# Reading a minibinder's interface with the aspartate carbamoyltransferase regulatory chain

An exposed strand poses a double chemical problem: its backbone needs hydrogen-bond partners in the right geometry, while its side chains need compatible neighbours. The target here, the aspartate carbamoyltransferase regulatory chain from the Asgard group, presents largely nonpolar strands bordered by charged loops.

Target sequence: METVKEKKLIVTKIKEGTVIDRIPPGKAMKVLHVLGINENYPYTVALAMRVKSKKMQLKDIVKIKGKMLTPEESQKLSLIAPNAVVNIINDYKVEKKIVLEIPEQVSEIIRCLNPNCVTNNREPVSPIFSVVSKEPLILRCKYCDRLLEGQNLSEQL

Starting minibinder, 83 residues: QEEEEVEVEVDLLLFGFKSIKKVTVRFIKRPGKPQTKKLNINGNKLYISYYDDDLFLLYLGKEDKEELEEVENMEEDLKFFLQ

The predicted pose of the binder on its target:
Amino acid sequence: METVKEKKLIVTKIKEGTVIDRIPPGKAMKVLHVLGINENYPYTVALAMRVKSKKMQLKDIVKIKGKMLTPEESQKLSLIAPNAVVNIINDYKVEKKIVLEIPEQVSEIIRCLNPNCVTNNREPVSPIFSVVSKEPLILRCKYCDRLLEGQNLSEQL
Amino acid sequence: QEEEEVEVEVDLLLFGFKSIKKVTVRFIKRPGKPQTKKLNINGNKLYISYYDDDLFLLYLGKEDKEELEEVENMEEDLKFFLQ
């Protein structure tokens, strides 16, 4: 089953990919799920959990070789890990840093739960939500004004 | 002289389980000294390291060949991990 290597950490460097830092503690696996990473992913994935920060805050970190974020994935991540830092790695160096922020509007990635909403009537209308609260996260459908919050919202992220 | 044992639960959802699956991994608490255990799950290699109450997981992709480096301390904070 296992081999024990005392006094050693096992690490890897990546040439291209994404490192997401300052993830809220305990959410690293949720981040991987949002990014579609599972056991069939062909490249290396590394996680650091409950890492002590010099600013006295716990955080999770995820390093994903070969992964670049889509706009949809970035929007979802902004909702589940606001203030996390996305580092785009190219040629073994951080090429770009992006701080995730909860946007004023969320489009396409969240479905309105009102069955009578125009976005649920087979019309070519994509859902759009305004963010009416960031903590707790509460969204309002721009078409039918229904609120989406709590477990109904978290289940879609 | 007594060595404190720490149990850590590792979530295996990444490995294709329908519901949360967890394994328990035990480490000996040794300040300043990392410990690493290797698991083989569904043909995939997972390295689990414990260091000063931090947990590090490394899932080695099947198309990646042993580009692994061993580090004995976190002297550079998380610099080495982030590279």

At the start, binder Leu55, Leu57 and Tyr59 form a strand that pairs with the backbone of target Met49, Leu47 and Val45. All structures and binding outcomes here are computed rather than measured. Each trial edits the running best, initially the starting design, and only improvements carry forward.

## K37L

Binder Lys37, on a strand, grazes target Glu2, Thr3 and Val4. Where does K37L land relative to the running best?

Below it, in predicted binding. Leu37 settles against target Thr3, while binder Leu14 loses packing and cedes its backbone hydrogen bond with target Glu39 to its neighbour Phe15. The local gain may not repay that rearrangement.

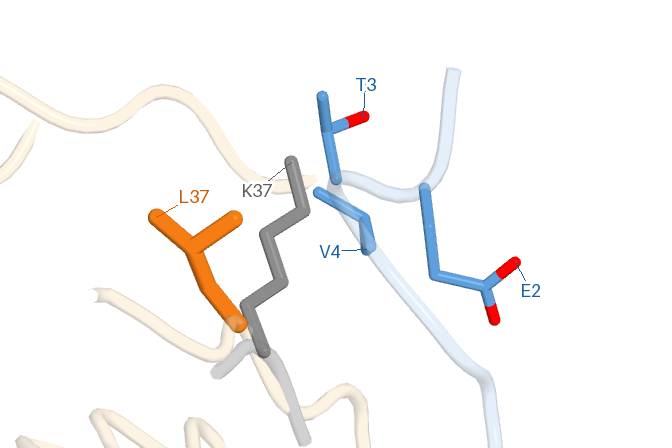
K37L is shown with the old side chain in gray, the new one in orange, and target Glu2, Thr3 and Val4 in blue. Here and below, any dashes link polar atoms that lie close in one sampled model; the discussion ignores those that don't recur across predictions.

## L14Q

Binder Leu14, in a loop, rests against target Leu32, Ile37 and Asn38 and shares a backbone hydrogen bond with target Glu39. Does L14Q reduce binding?

Yes, predicted binding falls sharply, and no reliable pose emerges. Glutamine's polar amide probably suits this partly nonpolar patch poorly.

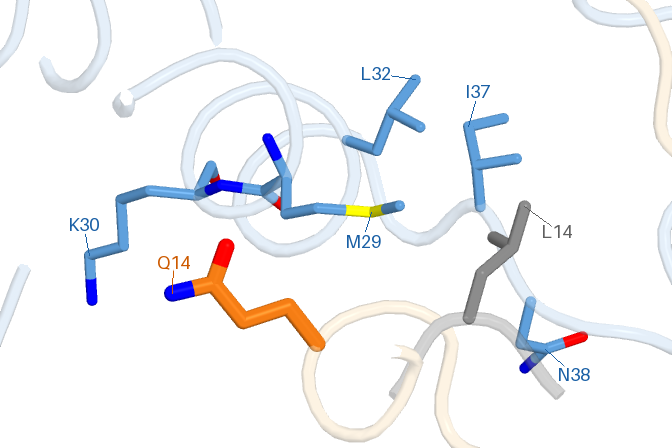
L14Q is overlaid on the earlier design's pose near target Leu32, Ile37 and Asn38.

## V8W

Binder Val8, on the first strand, only brushes target Arg50. How should V8W rank against the running best?

Lower, by prediction. The variant cannot be placed with confidence, so contacts offer no explanation, though tryptophan may be too bulky here.

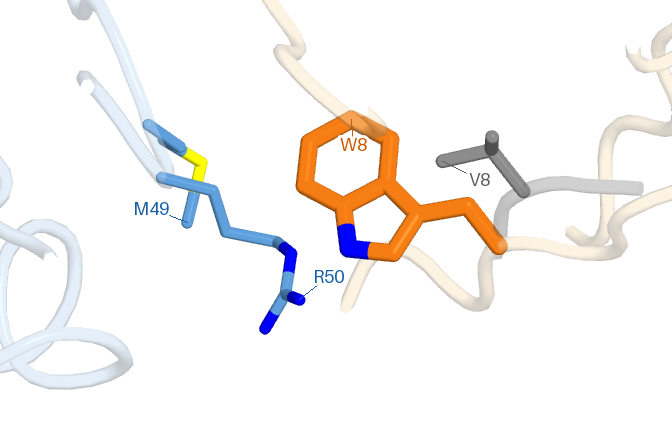
V8W is shown near target Met49 and Arg50.

## R30Y/D54Y

Binder loop residue Arg30 forms a salt bridge with target Glu6. Asp54, on the binder's pairing strand, lies against target Arg50 and hydrogen-bonds to the backbone of target Val51. Where does R30Y/D54Y stand relative to the running best?

Level with it in predicted binding, so neither edit stays. Tyr30 finds no lasting partner, while Tyr54 lacks the hydrogen bond but covers target Arg50, Val51 and Lys52. The added packing may offset the lost polar interactions, or both may matter little.

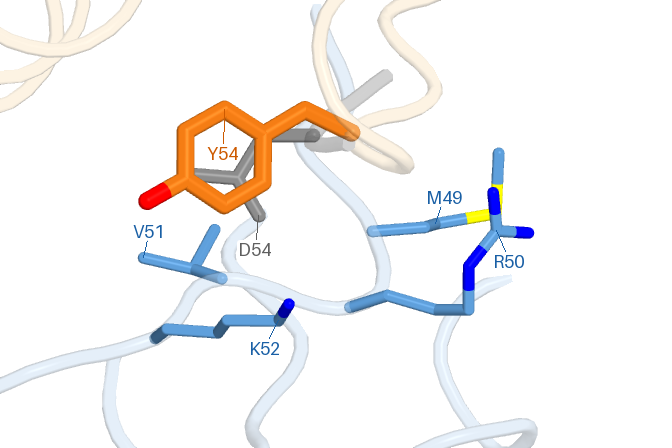
D54Y is shown beside target Arg50, Val51 and Lys52.

## L58A

Binder Leu58, on the pairing strand, sits against target Thr44 and Ala46. What is the call on L58A: keep, cut or indifferent?

Cut; predicted binding is far worse, with no dependable pose. Alanine can still make backbone hydrogen bonds, so the likely cost is the nonpolar bulk that leucine supplies.

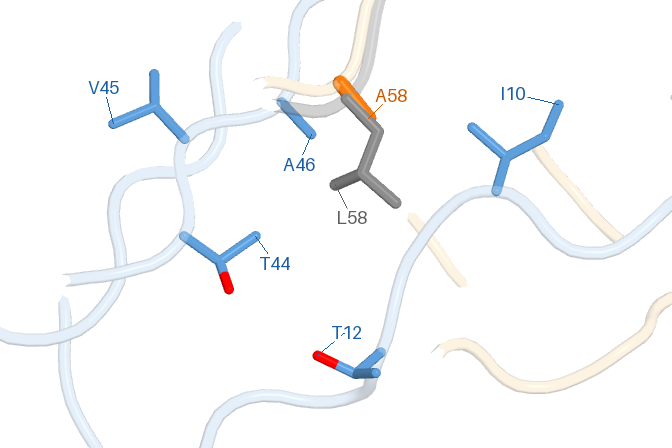
L58A is shown with target Ile10, Thr12, Thr44 and Ala46.

## K38Y/F56R

Binder strand residue Lys38 skims target Met1 and Glu2, while Phe56, on the pairing strand, presses against target Leu9 and Ala48. Where does K38Y/F56R land relative to the running best?

Far below it in the prediction, without a trustworthy pose. Placing arginine's charge against nonpolar side chains is a plausible cause, but neither edit is tested alone.

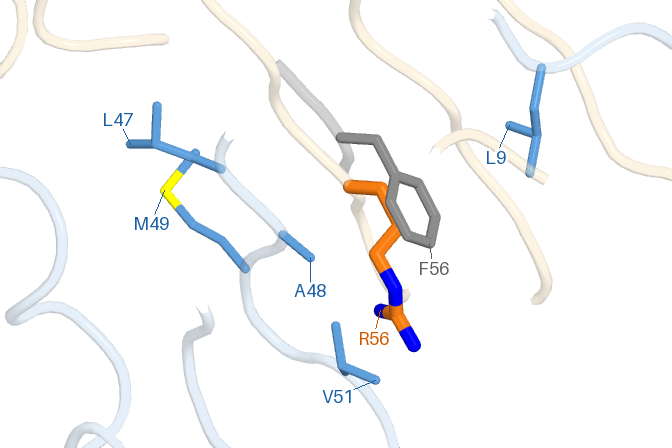
F56R is overlaid on the earlier design's pose near target Leu9, Ala48 and Val51.

## N44H

Binder Asn44, on a strand, makes marginal contact with target Glu39. Does N44H reduce binding?

Yes, it is predicted to. The variant's placement is uncertain, and the original light contact does not explain the loss.

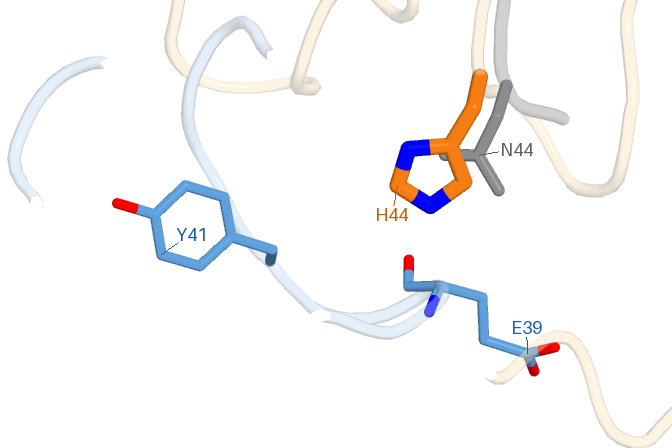
N44H is shown near target Glu39 and Tyr41.

## D11M

Binder Asp11, on the first strand, leans against Met29 in a target helix. How should D11M rank against the running best?

Far lower in predicted binding, with no convincing pose. Pairing two methionines looks reasonable, and the contacts leave the drop unexplained. Aspartate might help shape the binder loop that follows it.

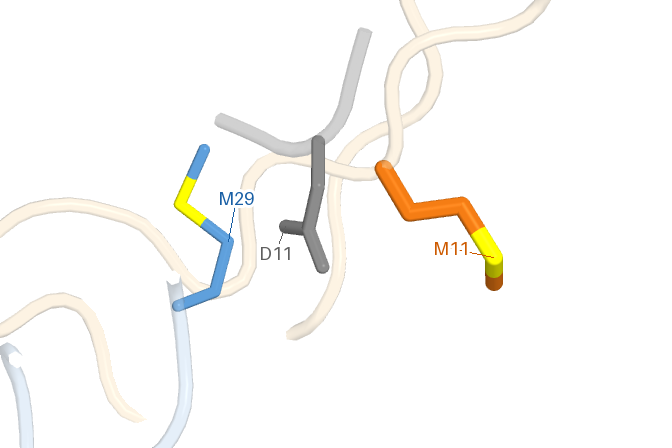
D11M is shown beside target Met29.

## P34D

Binder Pro34, in a loop, nestles against target Lys7 and Lys8. Where does P34D stand relative to the running best?

Behind it, as modelled, and its pose is unresolved. An acid could attract those lysines, but proline's ring and restricted backbone may be worth more here.

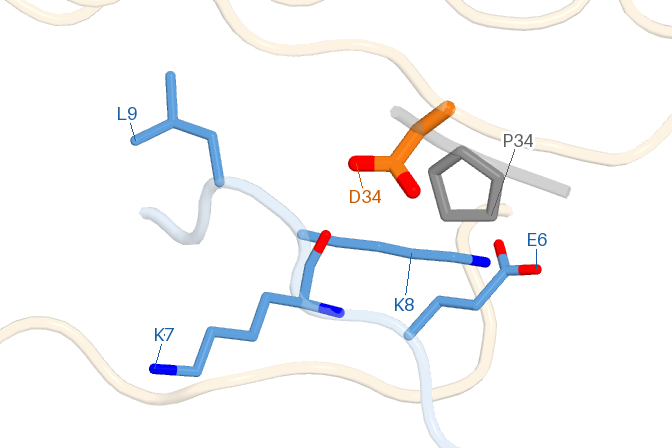
P34D is shown with target Glu6, Lys7, Lys8 and Leu9.

## G61L

Binder Gly61, in the loop after the pairing strand, lightly touches target Tyr41 through Thr44. Is G61L one to keep, cut or shrug at?

Cut; computed binding worsens, and no firm pose emerges. Leucine may crowd the target loop or favor an unsuitable backbone shape.

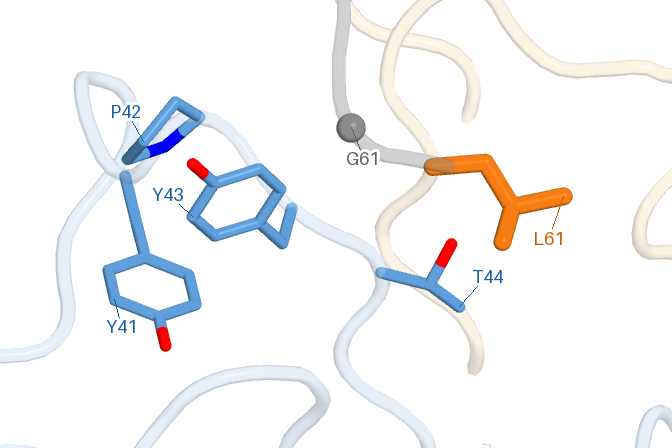
G61L is shown beside target Tyr41, Pro42, Tyr43 and Thr44.

## G61P

The same binder glycine, with no side chain, only skirts target Tyr41 through Thr44. Where does G61P land relative to the running best?

Above it in predicted binding, so G61P carries forward. Pro61 fits against target Pro42 and Tyr43. Elsewhere, binder Lys38 reaches target Val4 and binder Glu66 hydrogen-bonds to target Thr12, though binder Leu14 and Phe15 lose contacts. Since leucine does worse here, the benefit probably reflects proline's compact ring and rigidity more than nonpolar character alone.

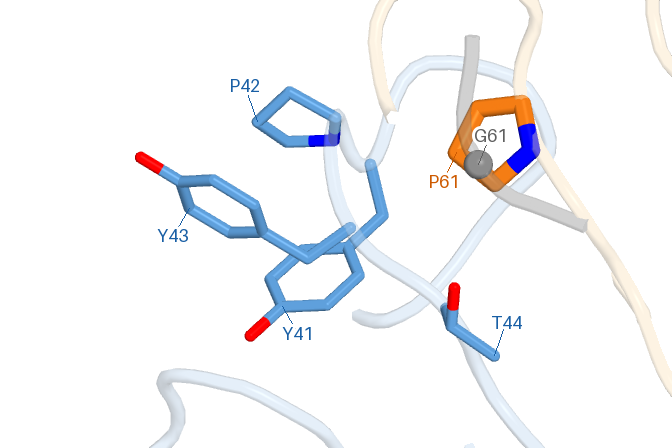
G61P is shown beside target Tyr41, Pro42, Tyr43 and Thr44.

## Y47R/F81N

Binder strand residue Tyr47 meets target Val4 and Ile10. Phe81, on the binder's helix, covers target Ala46, Leu47, Ala48 and Ile61, and its backbone hydrogen-bonds to target Lys63. Does Y47R/F81N reduce binding?

Yes, the predicted loss is large, and the pose becomes unreliable. Both edits put strongly polar groups against nonpolar surfaces, so either or both could be responsible.

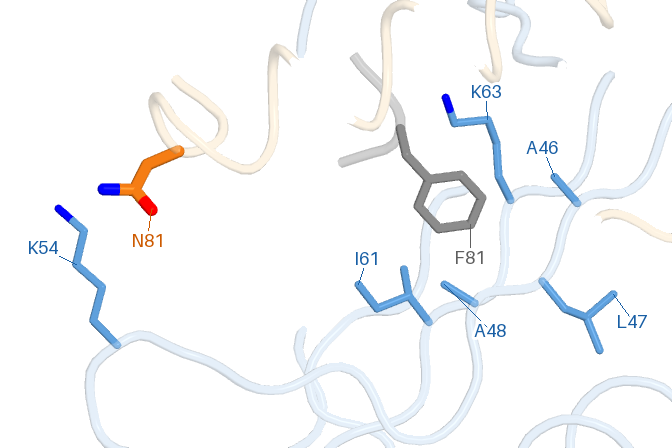
F81N is overlaid on the earlier design's pose near target Ala46, Leu47, Ala48, Ile61 and Lys63.

## D54A

In the running best, binder Asp54 now only grazes target Met49, Arg50 and Val51. How should D54A rank against that design?

Higher, by prediction, and D54A joins G61P. Binder Ala54 and Phe56 both pack against target Val51. Binder Lys38 gains a backbone hydrogen bond with target Thr3, while binder Glu66 loses its bond to target Thr12. A small, uncharged residue may let the strands fit more snugly. Tyrosine's lack of benefit agrees with this, although R30Y clouds that comparison.

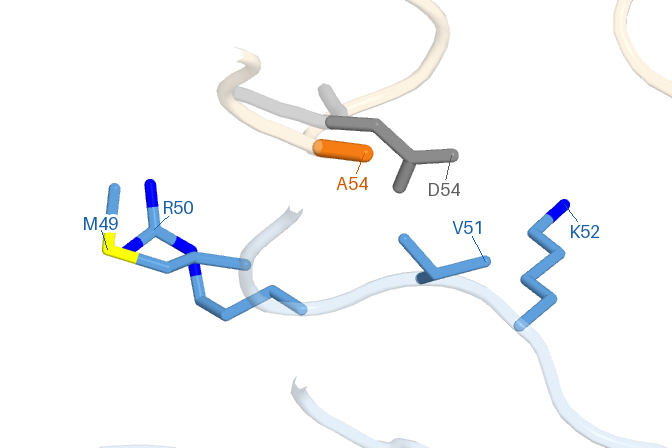
D54A is shown with target Met49, Arg50, Val51 and Lys52.

## D53Y/E69V

Binder loop residue Asp53 brushes target Met49 and Arg50, and binder strand residue Glu69 now pairs with the backbone of target Val11. Where does D53Y/E69V stand relative to the running best?

Level in predicted binding, so the pair is left behind. Tyr53 scarcely reaches target Arg50, while Val69 keeps the backbone bond and adds packing against target Val11. Losses elsewhere, including binder Arg30's salt bridge, may cancel any gain.

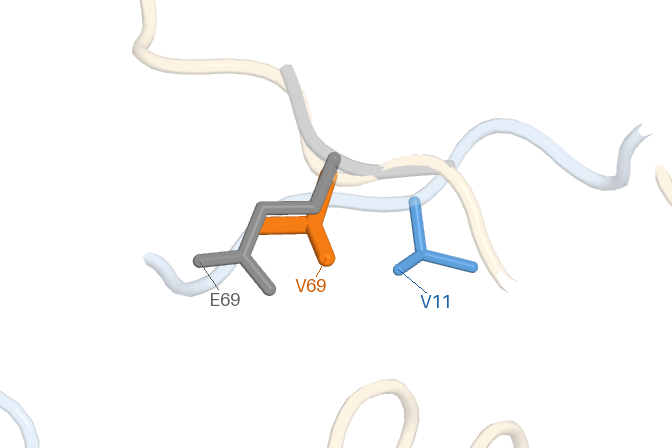
E69V is shown beside target Val11.

## Y50F

Binder Tyr50, on a strand, has no consistent contact with the target. What is the call on Y50F: keep, cut or indifferent?

Indifferent; predicted binding is flat, and tyrosine stays. Phe50 is similarly disengaged, suggesting that the hydroxyl contributes little to the interface.

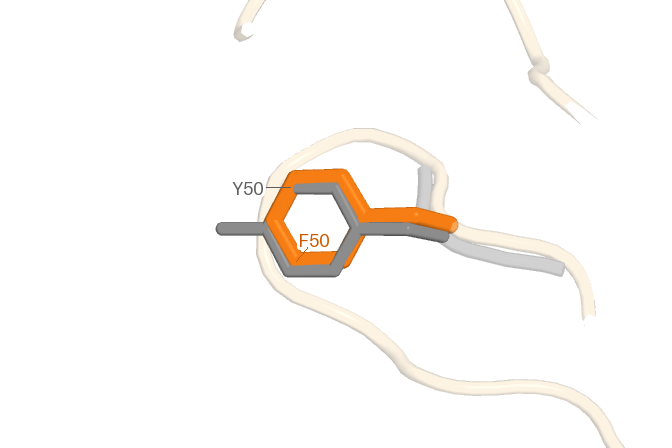
Y50F is shown with no target residue close enough to draw.

## F81L

Binder Phe81 spans target Ala46, Leu47, Ala48 and Ile61, with a backbone hydrogen bond to target Lys63. Where does F81L land relative to the running best?

On par, as computed, so phenylalanine remains. Of those partners, Leu81 retains only Ile61. Binder Leu58 picks up target Ala46, and binder Leu82 leaves target Ile61. A smaller nonpolar residue seems sufficient, perhaps because nearby packing adjusts.

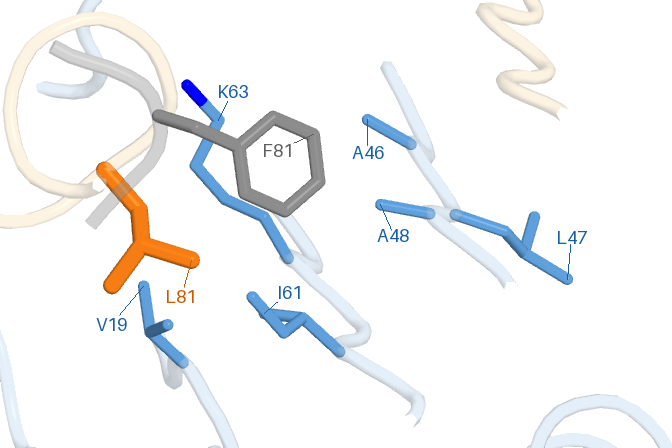
F81L is shown with target Ala46, Leu47, Ala48, Ile61 and Lys63.

## L13E/D77Y

Binder loop residue Leu13 hardly reaches target Glu39, and Asp77, on the binder's helix, lies against target Leu9. Does L13E/D77Y reduce binding?

No, predicted binding increases greatly, and both edits carry forward. Glu13 remains peripheral, while Tyr77 covers target Leu9 and Val11. Binder Lys38 loses its backbone bond with target Thr3, and binder Leu82 its contact with target Ile61. Exchanging a charge for an aromatic ring on a nonpolar patch is the likelier explanation, but no variant separates the two edits.

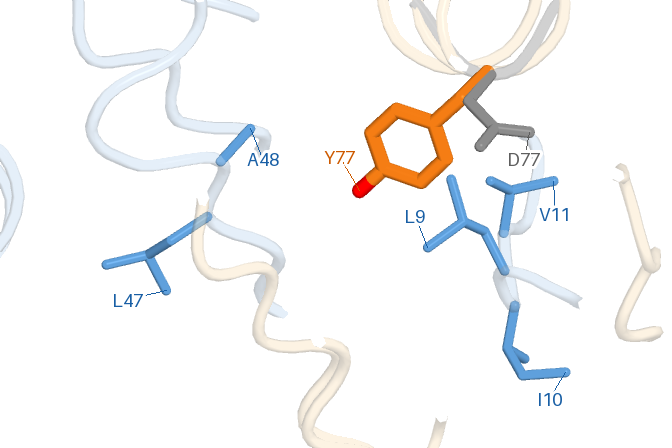
D77Y is shown near target Leu9, Ile10 and Val11.

## L55M/E70Y

Binder Leu55 meets target Met49 through both backbone pairing and packing. Binder strand residue Glu70 lies against target Lys5, Lys8 and Ile10, forming a salt bridge with that Lys5. How should L55M/E70Y rank against the running best?

Below it, in predicted binding. Met55 preserves leucine's contacts, whereas Tyr70 keeps target Lys8 and Ile10 but loses Lys5. Binder Arg30's salt bridge and binder Pro34's backbone bond with target Lys7 also disappear. Poorer charge pairing may explain the decline, though L55M could contribute.

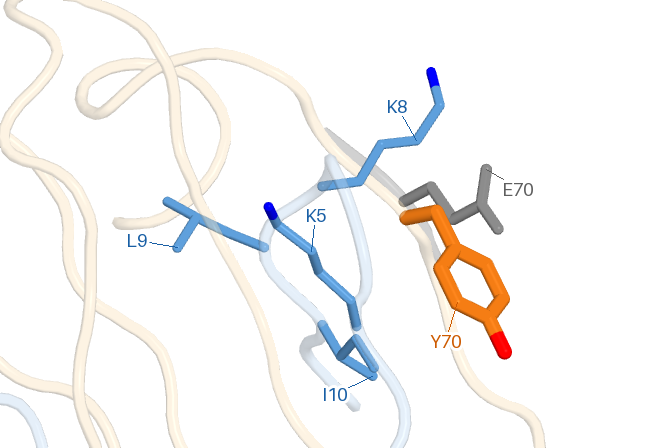
E70Y is shown with target Lys5, Lys8, Leu9 and Ile10.

## R30N/D64A

Binder Arg30 pairs its charge with target Glu6. Binder loop residue Asp64 touches target Tyr43, hydrogen-bonds to target Thr44 and forms a salt bridge with target Lys65. Where does R30N/D64A stand relative to the running best?

Behind it, by prediction. Asn30 has no stable partner, Ala64 only grazes target Thr44, and contacts shift around binder Leu14 and Phe15. Other variants lose the Arg30 bridge and stay level, so removing Asp64's polar network is the likelier cause, though that edit is not isolated.

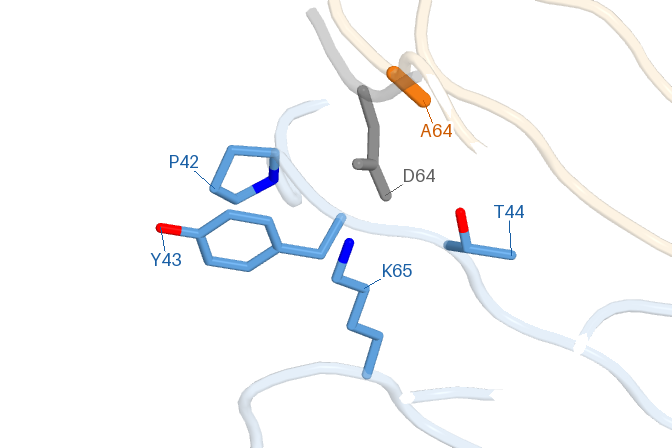
D64A is shown with target Tyr43, Thr44 and Lys65.

## What this target wants from a binder

The best design overall carries L13E/D54A/G61P/D77Y. It has a confidently modelled interface and is predicted to bind far better than the start.

Its sequence: QEEEEVEVEVDLELFGFKSIKKVTVRFIKRPGKPQTKKLNINGNKLYISYYDDALFLLYLPKEDKEELEEVENMEEYLKFFLQ

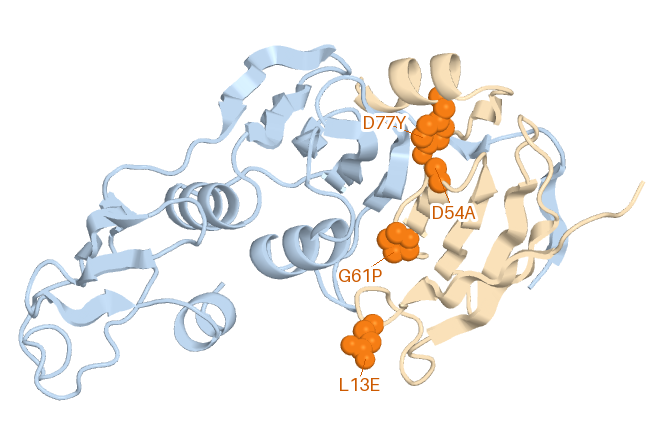
The whole final complex is shown with the target in pale blue, the binder in pale orange and side chains that differ from the start as orange spheres.

The predictions favor a framework of backbone pairing: binder Leu55, Leu57 and Tyr59 with target Met49, Leu47 and Val45; binder Glu69 and Val71 with target Val11 and Leu9; and binder Thr36 and Lys38 along the target's N-terminal strand.

On that framework, single edits support leucine at binder positions 14 and 58 for nonpolar packing, proline at 34 and 61 against target loops, and a small alanine at 54. Binder position 81 accepts phenylalanine or leucine, and aspartate is preferred to methionine at 11 for unclear reasons. Paired edits suggest, less firmly, aromatic residues at binder positions 47, 56 and 77 around target Leu9, Ile10 and Val11, and acids at binder positions 64 and 70 facing target Lys65 and Lys5.

The predictions argue against putting charges or amides on the nonpolar patches, trimming binder Leu58 to alanine, or removing those lysine-facing acids. They also discourage adding bulk merely because a contact is light, as with tryptophan at binder position 8, histidine at 44 or leucine at 61.